The binder covers a surface of MepB, a protein from Lishizhenia, made of strands, the loops around them and a short stretch of helix. Aromatic and other uncharged side chains lie there among many lysines and arginines.

The target sequence, which may be one domain of the protein: MISSFKLIFNNLNNYVEETESKEYWSSRFEVNQTHFLGRKSKKTPTKKGEFVTLWKRVQGKTHPFEQKDKLDFVVILNQEESGYFLFSKSVLTEKGIIQSSGTKGKCGFRLYFPHEKELNKQASKTQLWQKDYYHSLP

The starting design, an 80-residue minibinder: SKKKLKKLIKEFFDFEAKHLGIPADQFKGLFKGGPDEQIDALDAFVDILEQEVGEMDDPKEQKKAKKELKKLKKKFKKLQ

Nothing here is measured; all structures and all effects on binding are a model's predictions. Each variant is built on, and compared with, the template: the best design so far, initially the starting one.

With L20F, predicted affinity decreases, and the template stays as it is. The binder's Leu20, in helix 1, makes a backbone hydrogen bond with the target's Thr46. The model cannot place the phenylalanine variant reliably, so no new contacts are available to explain the loss.

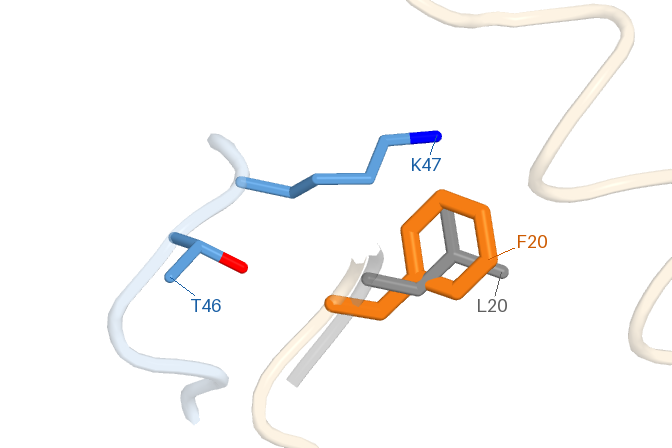
L20F beside the target's Thr46 and Lys47, with the old side chain in gray, the new one in orange and target residues in blue. Dashes in these pictures mark polar contacts in a single prediction; the discussion ignores those that don't recur across predictions.

P23W makes the design less likely to bind, by the model, and is dropped. Pro23 lies in the binder loop after helix 1 and rests against the target's Thr44. Tryptophan adds bulk and removes proline's restraint on the backbone. Either might unsettle the loop, but the predicted complex is too uncertain to say.

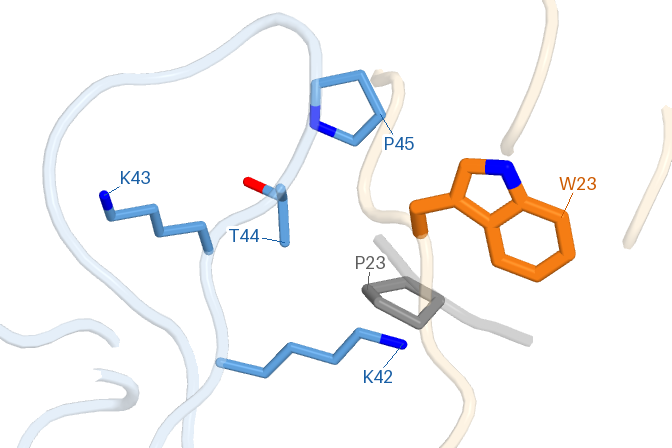
P23W with the target's Lys42, Lys43, Thr44 and Pro45.

E52Y causes a large decrease in predicted affinity and is set aside. Glu52, in binder helix 3, forms salt bridges with the target's Lys47 and Arg110, makes a backbone hydrogen bond with Lys47, and lies against Phe51 and Arg110. With tyrosine, no dependable binding arrangement emerges. A neutral ring probably cannot replace a carboxylate held between positive groups.

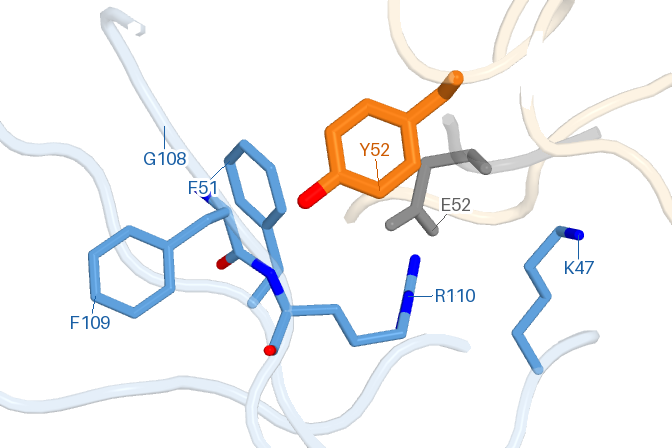
E52Y among the target's Lys47, Phe51, Gly108, Phe109 and Arg110.

With Q26M, the modelled interface improves greatly, and this variant becomes the template. In binder helix 2, Gln26 lies against the target's Tyr24 and Lys42. Methionine keeps the Lys42 contact and trades Tyr24 for the strand residues Phe51 and Thr53, while the binder's Pro23 loses touch with the target's Thr44. A flexible, nonpolar side chain likely suits the surface around Phe51 better than an amide, which must shed water to be buried.

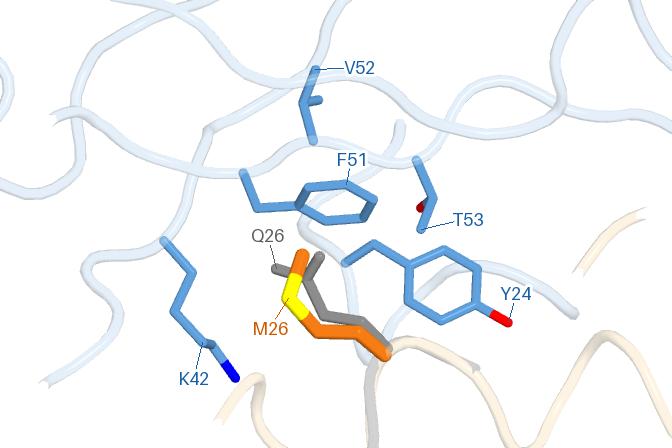
Q26M with the target's Tyr24, Lys42, Phe51, Val52 and Thr53.

K32Q leaves predicted affinity about the same and is not kept. In the template, the binder's loop residue Lys32 only grazes the target's Glu20, Arg57 and Gly60. Glutamine settles against Arg57 and hydrogen-bonds to it, but such a bond may do little more than replace one with water.

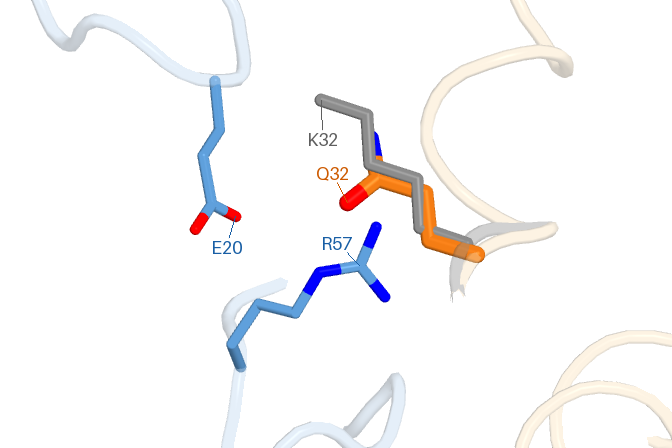
K32Q near the target's Glu20 and Arg57.

L30M increases predicted affinity and joins Q26M in the template. At this helix 2 position, both side chains nestle against the target's Trp55 and Thr62, and a backbone hydrogen bond with Thr62 persists. The unchanged partners do not explain the gain, though unbranched methionine may follow their shape more closely than leucine.

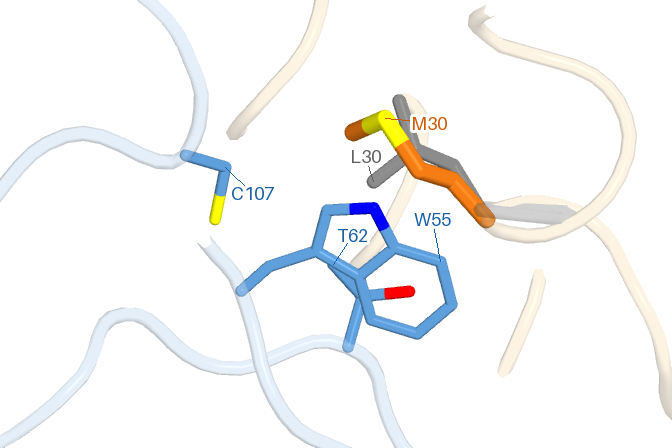
L30M beside the target's Trp55, Thr62 and Cys107.

The modelled interface deteriorates with A44T, so alanine stays. In binder helix 3, either residue touches the target's Cys107, but contacts shift elsewhere. The binder's Glu37 and Asp40 let go of the target's Lys61, and Glu52 no longer packs against the target's Arg110. Meanwhile, the binder's Met26 gains contact with the target's Val52 and Thr53, and Asp40 bonds to the backbone of the target's Thr62. Threonine's branched side chain may nudge the helix into a poorer seat.

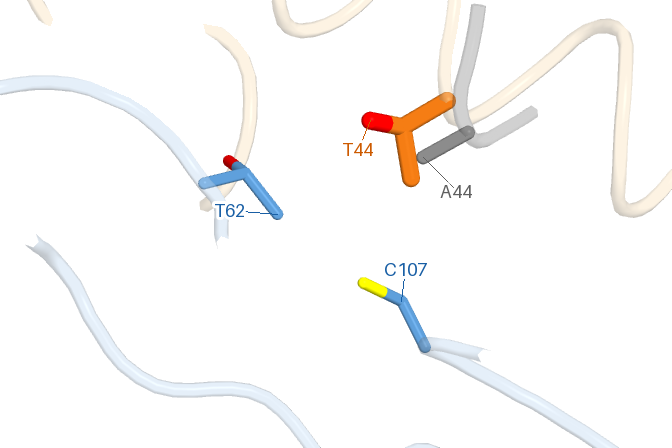
A44T with the target's Thr62 and Cys107.

E55K yields a design far less likely to bind, by the model, and is discarded. Glu55, at the end of binder helix 3, hydrogen-bonds to the target's Tyr112 and Thr126 and fits against Tyr112, Gln122 and Ala123. Lysine still touches Tyr112 and Gln122 but loses the hydrogen bonds, and the salt bridge from the binder's Asp47 to the target's Lys104 also goes. The target's hydroxyl groups appear to favor an acceptor, which lysine's charged amine cannot be.

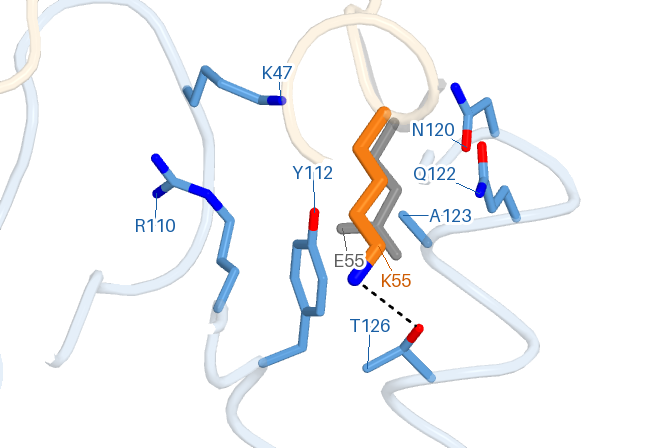
E55K amid target residues including Tyr112, Gln122, Ala123 and Thr126.

After Q51M, predicted affinity is essentially unchanged, and the template stands. The binder's Gln51, in helix 3, brushes the target's Lys106, Gln122 and Thr126. Methionine leans more firmly on Lys106, but packing against a flexible loop lysine may be worth little.

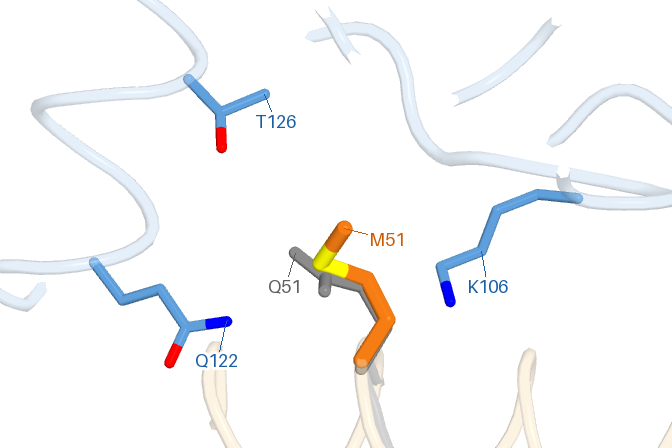
Q51M near the target's Lys106, Gln122 and Thr126.

G29W is about as likely to bind as the template, by the model, and is not carried forward. Gly29, in binder helix 2, has a backbone hydrogen bond with the target's Arg57. Tryptophan preserves it, lies against the target's Glu20 and Trp55, and hydrogen-bonds to Glu23. There is evidently room for a large ring, yet touching more of the target does not by itself make a better design.

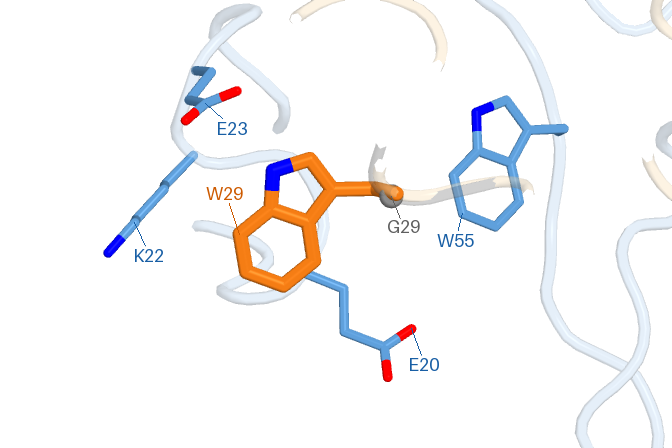
G29W with the target's Glu20, Lys22, Glu23 and Trp55.

With D25E/A41V, predicted affinity decreases sharply, and neither edit is kept. Asp25, in binder helix 2, forms a salt bridge with the target's Lys42, which the longer glutamate hardly contacts. In helix 3, valine presses on the target's Thr62 where Ala41 only skims it, and the binder's Ala44 loses the target's Cys107. The lost bridge, crowding under helix 3 or both could be responsible; the paired edits cannot be judged separately.

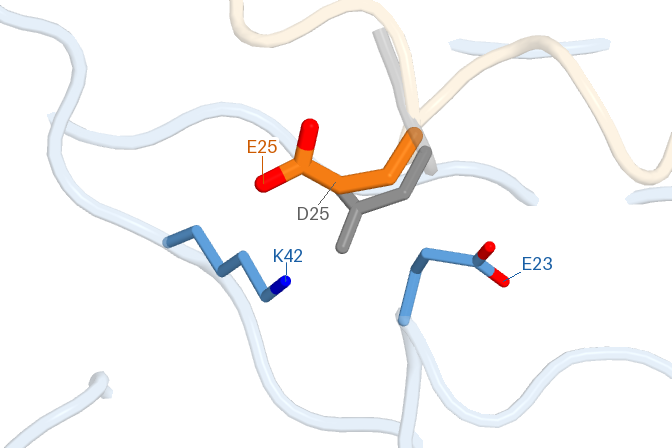
D25E beside the target's Glu23 and Lys42.

Under E52K, the modelled interface deteriorates severely, so glutamate remains. Its salt bridges to the target's Lys47 and Arg110 vanish, the lysine finds no lasting partner, and the binder docks differently. Charge repulsion may contribute, but neutral tyrosine also fares very poorly here, so the simplest shared explanation is loss of the carboxylate.

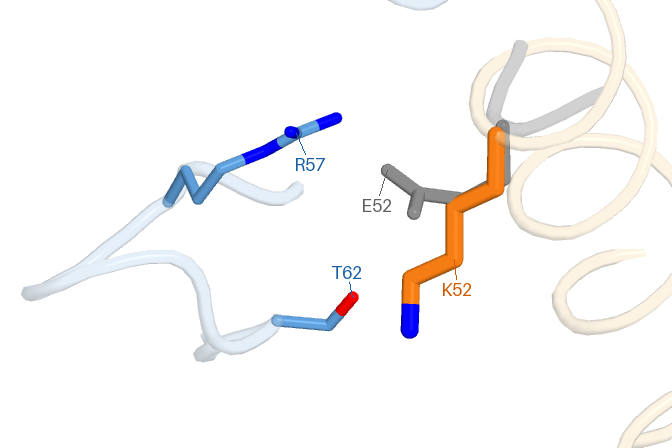
E52K, with the old binder laid onto the new pose, near the target's Arg57 and Thr62.

G54F makes no appreciable difference to predicted affinity and is left out. Near the end of binder helix 3, Gly54 makes a backbone hydrogen bond with the target's Asn120. Phenylalanine instead rests on Gln122, in what seems an even exchange.

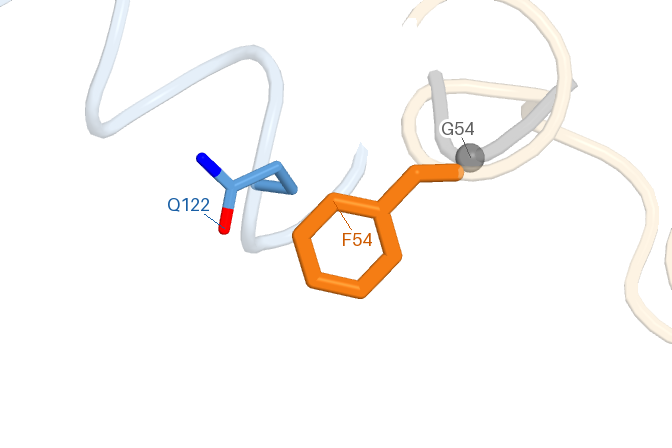
G54F next to the target's Gln122.

With A41G, the modelled interface is about as good as before, and the template keeps alanine. Both residues make only glancing contact with the target's Thr62. Elsewhere, the binder's Met26 gains packing and a backbone hydrogen bond with the target's Tyr24, and Gln51 bonds to the target's Lys106, without net benefit. Alanine's methyl group appears dispensable here.

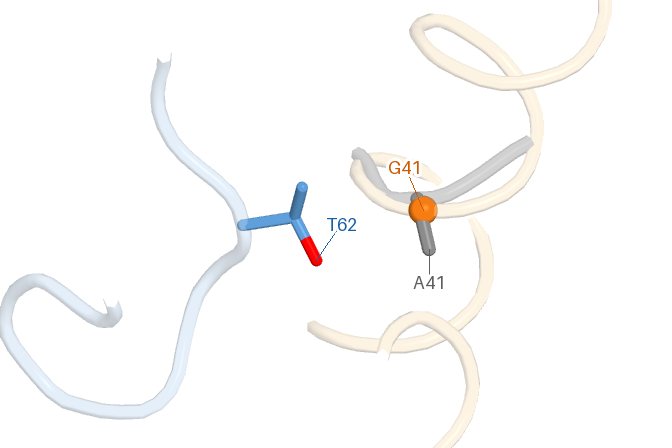
A41G next to the target's Thr62.

Predicted affinity holds roughly level with E37Y, which is not adopted. Glu37, in binder helix 3, lies along the target's Gly60 and Lys61. Tyrosine does the same and adds a hydrogen bond to the backbone of Gln59. This position therefore does not seem to require a negative charge.

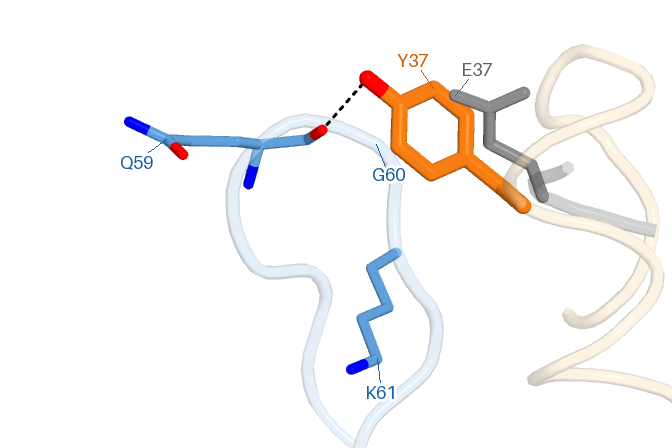
E37Y along the target's Gln59, Gly60 and Lys61.

L20F/D40N makes the design more likely to bind, by the model, and both edits enter the template. The binder's Phe20 retains the backbone hydrogen bond with the target's Thr46 and adds packing against Lys47. In helix 3, Asn40 gives up aspartate's salt bridge with the target's Lys61, but stays against that residue and hydrogen-bonds to the backbone of Thr62. Other binder residues gain target partners too: His19 a backbone hydrogen bond with Thr46, Met26 contact with Thr53, and Asp57 a salt bridge with Lys48.

Asparagine's amide can donate a hydrogen bond, as aspartate cannot, which may suit the target's backbone. Although L20F alone lowers predicted affinity in the starting design, the template has since changed, and D40N is not tested alone. The gain can be credited only to the pair.

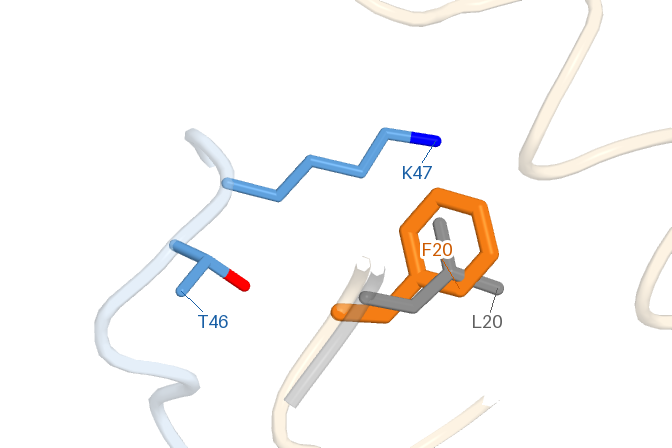
L20F with the target's Thr46 and Lys47.

E37R/N40R brings a steep decrease in predicted affinity and is rejected. The binder's Arg37 touches the target's Gly60 and bonds to its backbone, but leaves Lys61 and comes close to the positive Arg57. Arg40 keeps contact with the target's Lys61 while losing the bond to Thr62, and the binder's Asp57 parts from the target's Lys48. Adding positive charge over an already basic patch is a plausible cause, though neither edit is isolated.

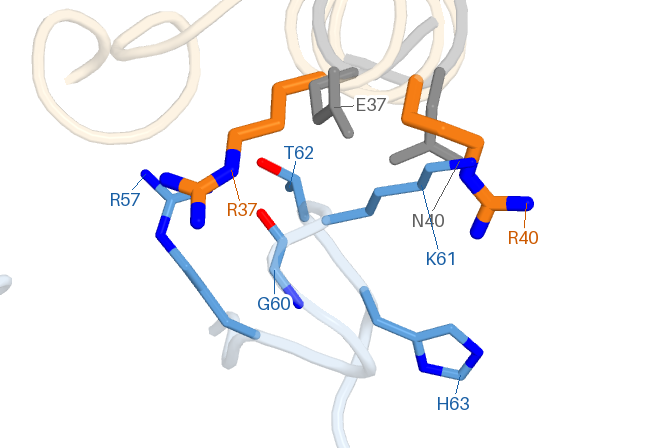
E37R/N40R with the target's Arg57, Gly60, Lys61, Thr62 and His63.

With D57N, predicted affinity stays about the same, and aspartate is retained. In the loop after helix 3, the binder's Asp57 forms a salt bridge with the target's Lys48. Asparagine instead hydrogen-bonds to the target's backbone at Glu118 and Asn120, apparently swapping one polar attachment for another of similar value.

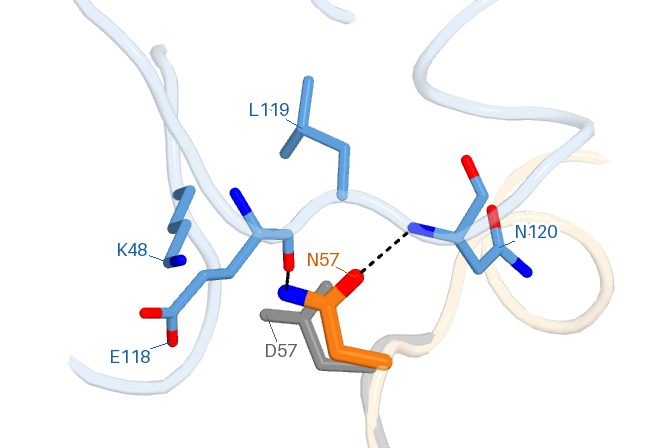
D57N near the target's Lys48, Glu118, Leu119 and Asn120.

The best design overall carries L20F/Q26M/L30M/D40N. By the model, it is far more likely to bind than the starting design, and its interface is predicted with confidence.

Its sequence: SKKKLKKLIKEFFDFEAKHFGIPADMFKGMFKGGPDEQINALDAFVDILEQEVGEMDDPKEQKKAKKELKKLKKKFKKLQ

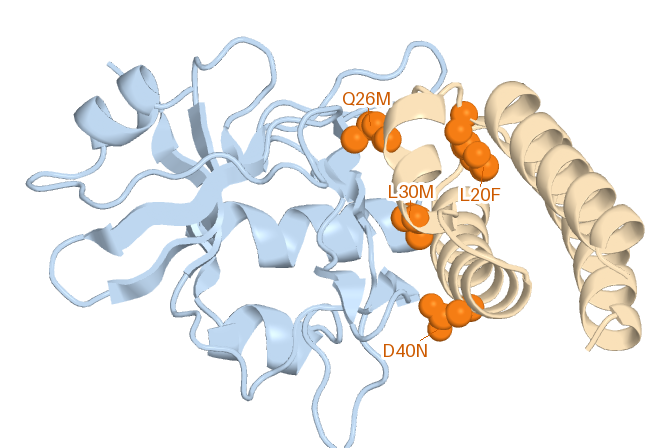
The whole final complex, with the target in pale blue, the binder in pale orange and the side chains that differ from the start as orange spheres.

Against this target, the predictions favor a nonpolar center flanked by well-placed acidic and polar groups. Flexible methionines suit binder position 26, against the target's Phe51 and Thr53, and position 30, against Trp55 and Thr62. The binder's Ile22, Phe27 and Ile48 also cover Phe51, though no edit tests them. Glutamate is favored at position 52, to pair with the target's Lys47 and Arg110, and at 55, to accept hydrogen bonds from Tyr112 and Thr126. The binder's Phe20 and Asn40 are favored together, and small alanine is preferred to threonine at 44.

The predictions argue against replacing either of those glutamates with lysine, placing tyrosine at 52 or tryptophan at 23, putting arginines at both 37 and 40, or combining D25E with A41V. The single edits tried at binder positions 29, 32, 37, 41, 51, 54 and 57 are tolerated, but bring no clear predicted gain even where they add contacts.